Interviewer: The target is a HEPN domain-containing protein from Cytophagales.

Target sequence: MNDIIAKYLERAESALDAADVLLENDQNLALANRSYYAIFYCICALLLTERIVTKKHEGARVKFHELFVKTGRFSKDAGRMLERNFEARQSADYDMETEITKEQAQLLLHDARAFYQLTLDYFTQHPPVENQ

Starting binder: MTKEEKAARRVRNDMAWADELNAEYGRLIASGGSAEEMDDLAADVAAALNDLTYGMLYLKADINATGSEALKRLYRRASVKLEALKRLDRRLR

Backbone model:
């Protein structure tokens, strides 16, 4: 469990680093993808603490809202970070007419970095159970 | 660890993940894997394909900035893994 959680958090960090490069190069649609995946990997790590393994985006989002937002473990603002990034990624991937401004891309990345930090803070306060 | 070393490590990790997923596909085919197991694999393959694609894009920027032959070799190896992962993604769709 701890190794898998660490792997998800490493993937989230990697996605954020890629998003920084994409922002610098005005690749805003690609940024939306990496920004959302950073949050998605954070959610996967969090759900593992509840012994939930789901790799489907809708299931993961539903469970995160139910177990972490509704319960107050994460704020409603954190839930909105997730939903804004999900909506932007959906538009970028499936709507050929989608345009994302630099300002919008900056807000998406800010959301994802804030979410990542909240996730790290959560694991500091609730360390994963030791395997042995 | 330098920025370049971190980027290369990430691509190598994604390449290893791609290998694991291709091996898992072989196991599930041989054993008659369930629909749920195939769906789980498809989701992992989509995520891995996405991660390797963007990791390679990032690595390419480093290659262009430095001219590193080691990074060029890594990029070529990653490209082989990317194509294998694309084929697997198409099979699972």
């Amino acid at each position: 469990m701890n190794d898998i959680i660490a792997k998800y958090l490493e993937r989230a960090e990697s996605a954020l680093d890629a998003a920084d490069v994409l922002l610098e190069n005005d690749q805003n649609l690609a940024l939306a993808n990496r920004s959302y995946y950073a949050i998605f990997y954070c959610i996967c790590a969090l759900l593992l603490t509840e012994r939930i393994v789901t790799k489907k985006h809708e299931g993961a989002r539903v469970k995160f809202h139910e177990l972490f937002v509704k319960t107050g473990r994460f704020s409603k603002d954190a839930g909105r970070m997730l939903e804004r990034n999900f909506e932007a990624r959906q538009s970028a991937d499936y709507d050929m007419e989608t345009e994302i401004t630099k300002e919008q891309a900056q807000l998406l990345l800010h959301d994802a970095r804030a979410f990542y930090q909240l996730t790290l803070d959560y694991f500091t306060q609730h360390p994963p159970v030791e395997n042995q | 660890m330098t920025k370049e070393e971190k980027a290369a490590r990430r691509v190598r990790n994604d390449m290893a993940w791609a290998d694991e997923l291709n091996a898992e596909y072989g196991r599930l085919i041989a054993s008659g894997g369930s629909a749920e197991e195939m769906d789980d694999l498809a989701a992992d393959v989509a995520a891995a394909l996405n991660d390797l694609t963007y990791g390679m894009l990032y690595l390419k920027a480093d290659i262009n900035a430095t001219g590193s032959e080691a990074l060029k070799r890594l990029y070529r190896r990653a490209s082989v893994k990317l194509e294998a992962l694309k084929r697997l993604d198409r099979r699972l769709r």

Designer: Every structure and binding outcome here is predicted by computation rather than measured.

Interviewer: What happens in the first round, with Y54R in the binder?

Designer: Y54, on helix 2, rests against the target's A30, N33 and R34. The swap scores below the parent sequence, meaning the best design so far. No reliable pose emerges, perhaps because arginine replaces a packing ring with a positive charge beside target R34.

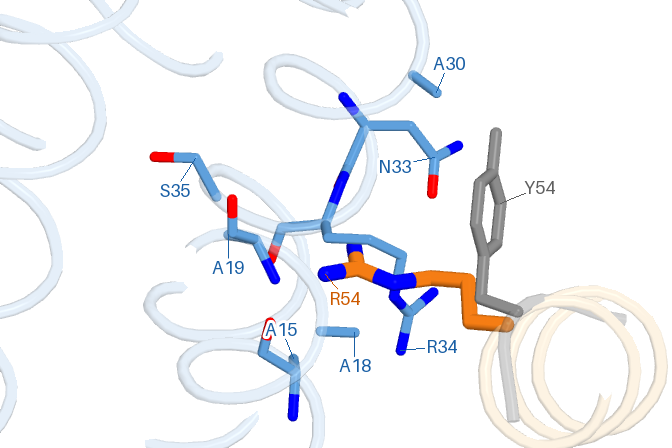
Y54R overlaid on the parent's pose near target A30, N33 and R34, with the old side chain gray, the new one orange and target residues blue. Each close-up shows one of several predicted models, with close polar atoms joined by dashes; the text goes by what most predictions agree on, which may be fewer bonds.

Interviewer: And Y54S?

Designer: This removes the same ring from the same patch, and predicted binding is reduced. The binder's placement becomes uncertain; serine is probably too small to cover that surface.

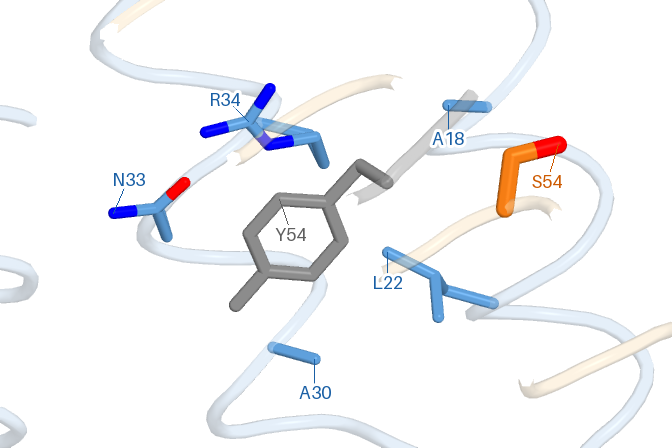
Y54S near target A30, N33 and R34.

Interviewer: What about N50I?

Designer: Binder N50, on helix 2, hydrogen-bonds to target N33 and R34 and leans on Y37. The swap is expected to hurt. No convincing complex forms, plausibly because isoleucine's side chain cannot hydrogen-bond.

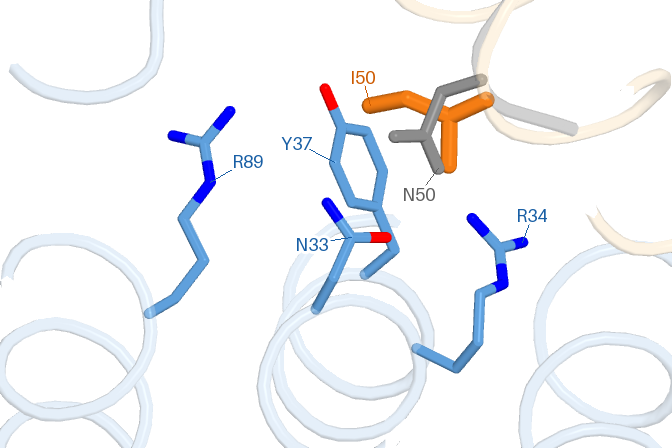
N50I overlaid on the parent's pose, with target N33, R34 and Y37.

Interviewer: Suppose N50M and D51M come together?

Designer: Alongside N50's contacts, binder D51 forms a salt bridge with target R34 and both hydrogen-bonds and packs with Y41. The pair scores below the parent sequence, with no dependable pose. Lost polar pairing is a likely cause, though neither swap can be blamed individually.

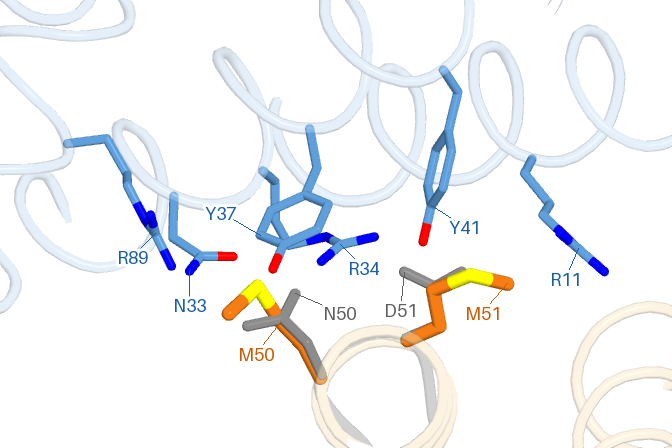
N50M and D51M overlaid on the parent's pose, with target N33, R34, Y37 and Y41.

Interviewer: How does D51K fare?

Designer: It replaces the acid that engages target R34 and Y41, and predicted binding is reduced. The pose is unresolved, but lysine would presumably repel that arginine.

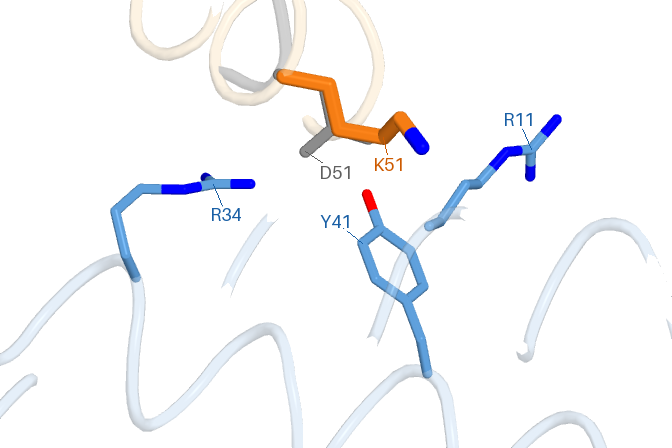
D51K overlaid on the parent's pose, with target R11, R34 and Y41.

Interviewer: What does R10K do?

Designer: Binder R10, on helix 1, lies against target S14 and D17 and forms a salt bridge with the latter. Lysine is expected to hurt. The binder has no clear placement, suggesting that positive charge alone is insufficient here.

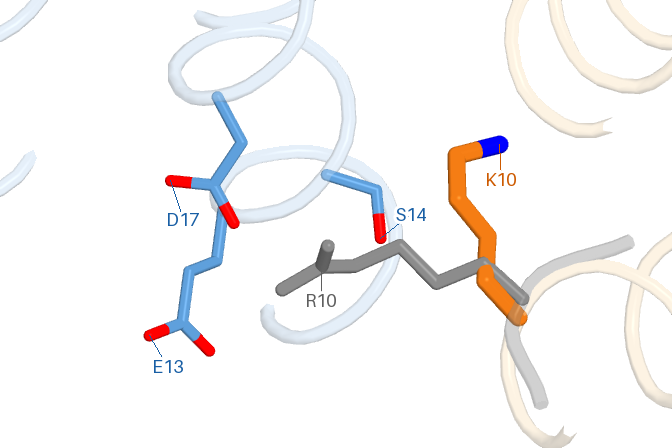
R10K near target E13, S14 and D17.

Interviewer: And Y54D?

Designer: The ring against target A30, N33 and R34 gives way to a short acid, and the variant scores below the parent sequence. No trustworthy pose appears. Any attraction to that arginine apparently cannot replace the packing.

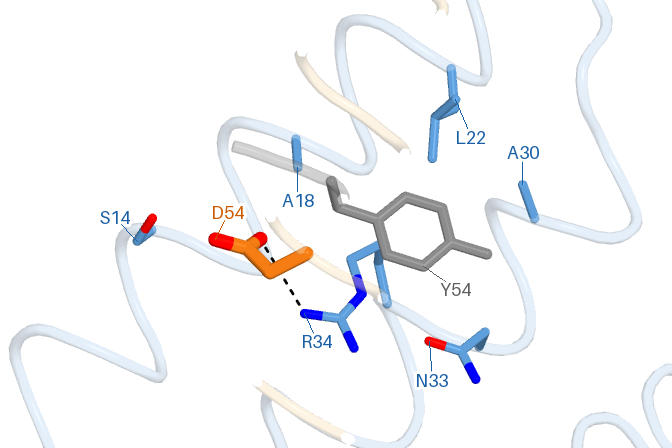
Y54D near target A30, N33 and R34.

Interviewer: What about R10H?

Designer: This replaces the arginine touching target S14 and D17. Predicted binding is greatly improved, and the swap joins the parent sequence. H10 hydrogen-bonds to target E10 and D17 and nestles against E13 and S14. Binder N13 and D40 gain packing with target E10 and K55 respectively, while binder N50 loses its contacts with target R34 and Y37. A compact polar ring may fit this acidic patch better than a long, flexible side chain.

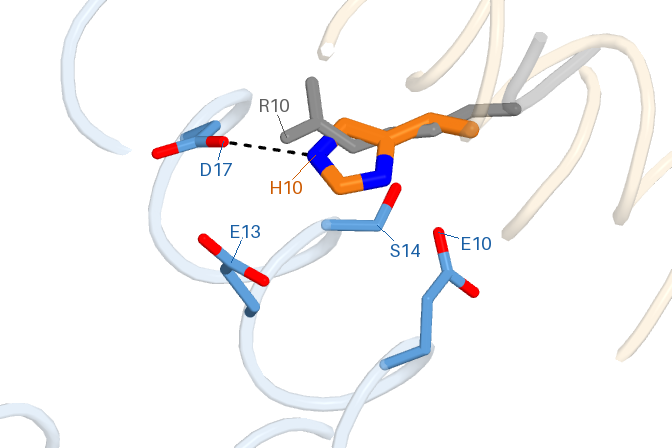
R10H near target E10, E13, S14 and D17.

Interviewer: How does Y58V compare with that parent?

Designer: Binder Y58, on helix 2, lies over target D17, A18 and V21. Valine scores above the parent sequence and is carried forward. It meets target A18, V21 and L22, a nonpolar patch that probably suits a small hydrophobic residue. Binder K3 gains a salt bridge with target E24, and binder N50 engages target N33 and Y37. Meanwhile, binder H10 lets go of target E10 and E13, and binder K6 loses its bridge to that E13.

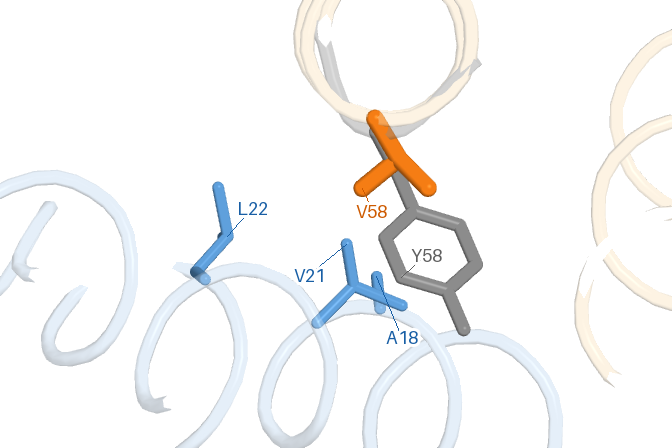
Y58V near target A18, V21 and L22, with the old binder overlaid on the new pose.

Interviewer: And the same substitution nearby, Y54V?

Designer: Binder Y54 still covers target A30, N33 and R34. Predicted binding is sharply reduced, and the complex has no reliable arrangement. Hydrophobicity alone seems inadequate without tyrosine's reach and flat face.

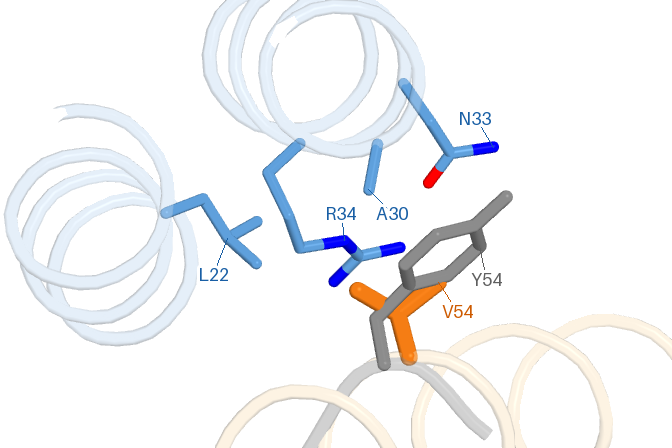
Y54V near target L22, A30, N33 and R34.

Interviewer: What happens with D39F?

Designer: Binder D39, on helix 2, forms a salt bridge with target K56. The swap is expected to hurt. Phenylalanine touches that lysine but cannot pair with its charge, a likely cost. Binder K6 and R9 gain bridges to target E13, while binder K3 and N50 lose their contacts.

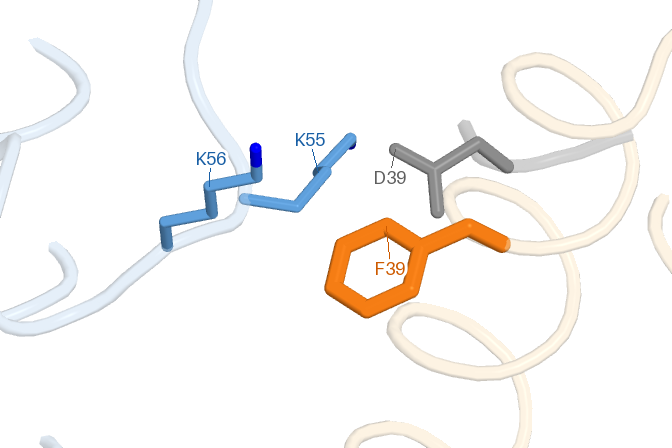
D39F near target K55 and K56.

Interviewer: And D51F?

Designer: Binder D51 still pairs with target R34 and Y41. This variant scores far below the parent sequence. F51 sits against target A15, R34 and Y37, and the pose shifts: binder W17 reaches target Y37 and Y41, while binder K3 and D39 lose their salt bridges. The aspartate probably helps hold the binder in register.

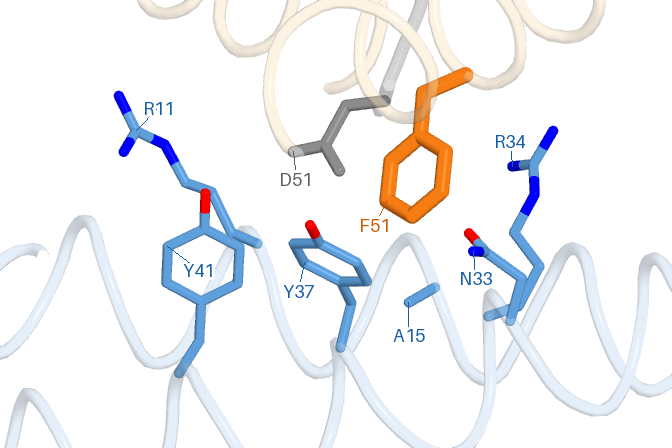
D51F near target A15, R34, Y37 and Y41.

Interviewer: What does D39M give?

Designer: It removes the bridge to target K56, and predicted binding is greatly reduced. No credible pose remains. The missing charge may again matter, but the contacts don't explain why methionine fares worse than phenylalanine.

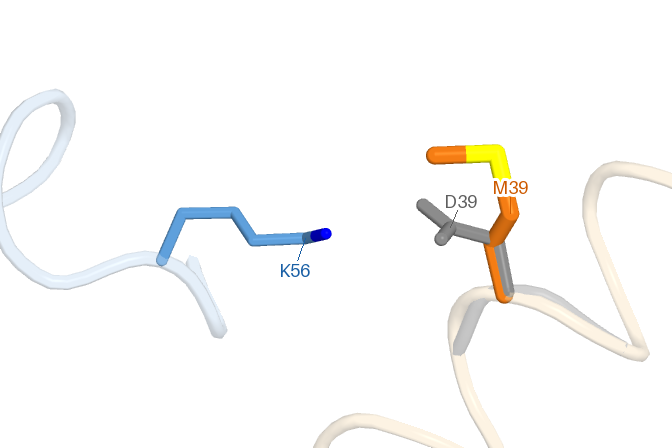
D39M overlaid on the parent's pose, with target K56.

Interviewer: How about E4I?

Designer: Binder E4, on helix 1, has no consistent contact with the target. Predicted binding is essentially unchanged, so the parent sequence keeps E4. Isoleucine finds no lasting partner either, which probably explains the tolerance.

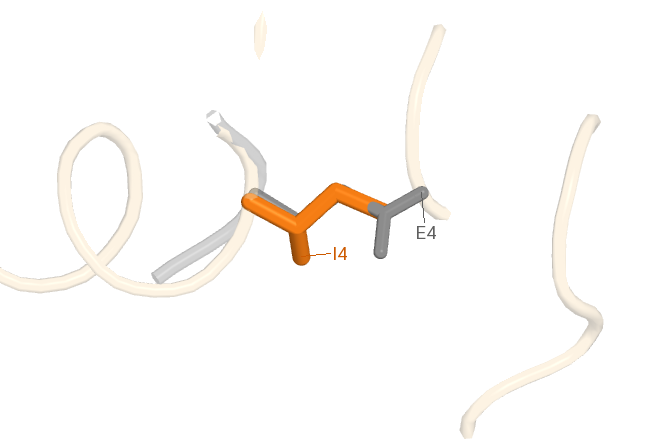
E4I, with no target residue close enough to be drawn.

Interviewer: What if a round combines N50L and D51E?

Designer: Binder N50 now hydrogen-bonds to target N33 and touches Y37, while binder D51 holds target R34 and Y41. The combination is expected to hurt badly. E51 preserves the aspartate's contacts, and L50 keeps the packing but drops the hydrogen bond. Binder K3 and D39 lose their salt bridges as K6 and R9 gain others. The lost bond or the longer acid could be responsible; this round cannot separate them.

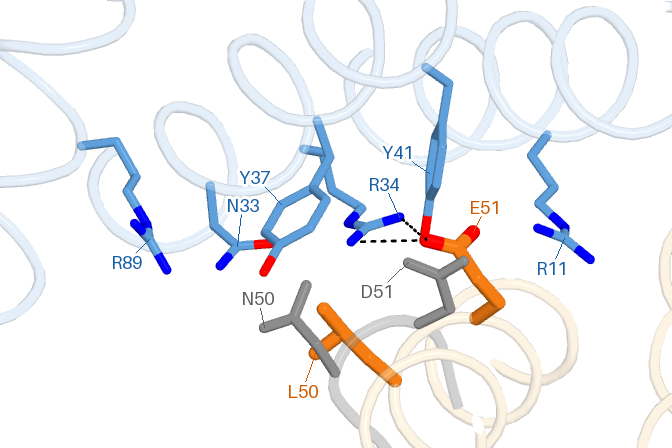
N50L and D51E near target N33, R34, Y37 and Y41.

Interviewer: And A43G with A47G?

Designer: On binder helix 2, A43 rests on target K55, and A47 only grazes target Y41. The pair scores below the parent sequence. Each glycine makes only marginal contact with the same neighbor. Lost packing or a floppier helix could account for the drop.

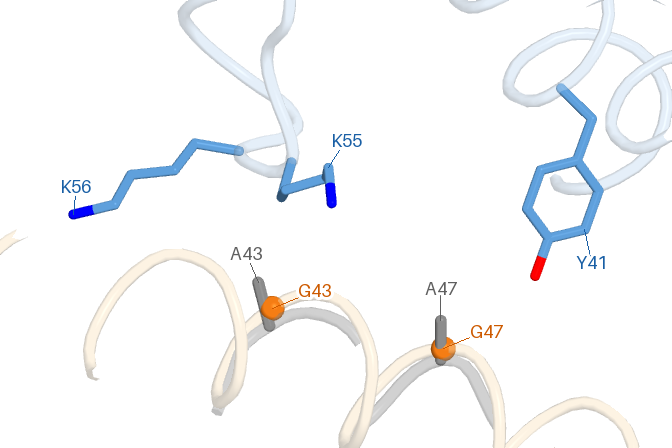
A43G and A47G near target Y41, K55 and K56.

Interviewer: What about A47N with D62L?

Designer: Binder A47 skims target Y41, and D62, farther along helix 2, scarcely reaches target V21. Predicted binding is improved, and both swaps are kept. N47 hydrogen-bonds to target Y37, H57 and the K55 backbone, and lies against Y37 and F40. L62 settles against target V21. Binder A61 gains contact with target N25, while binder L57 leaves target Q27. Both new side chains plausibly fill underused space, though neither can take the credit alone.

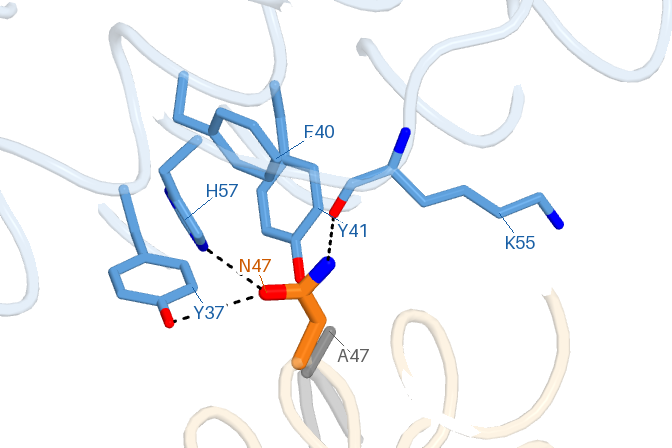
A47N near target Y37, F40, K55 and H57.

Interviewer: Which design ranks highest overall?

Designer: The one carrying R10H, A47N, Y58V and D62L. It scores far above the start, with a confidently predicted interface.

Its sequence: MTKEEKAARHVRNDMAWADELNAEYGRLIASGGSAEEMDDLAADVANALNDLTYGMLVLKALINATGSEALKRLYRRASVKLEALKRLDRRLR

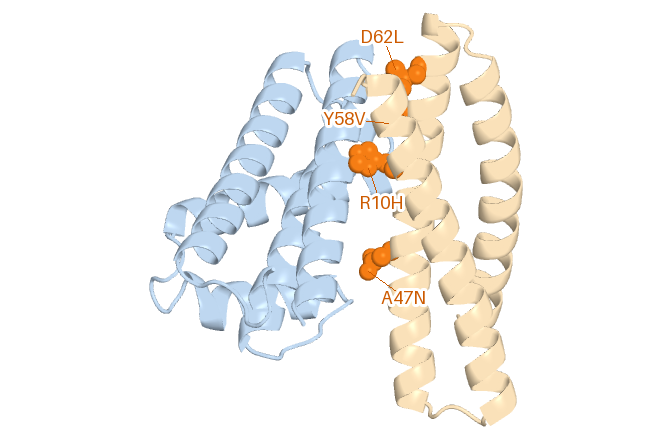
The whole final complex, with the target pale blue, the binder pale orange and side chains that differ from the start as orange spheres.

Interviewer: So what does this target want from a binder?

Designer: The predictions favor a helix 2 with a polar center: N50 bonding to target N33, D51 pairing with target R34 and Y41, and the Y54 ring covering target A30, N33 and R34. On one side, the binder acids D39 and D44 meet target K56 and K55. On the other, compact, hydrophobic V58 fits target A18, V21 and L22. Hydrogen-bonding N47 and nonpolar L62 are favored as a pair in the binder. On helix 1, histidine at position 10 is preferred over arginine or lysine beside target S14 and D17.

They disfavor replacing binder Y54 with small or charged residues, trading the acids at 39 or 51 for hydrophobic ones, reversing the charge at 51, making 50 nonpolar, and putting glycine at both 43 and 47.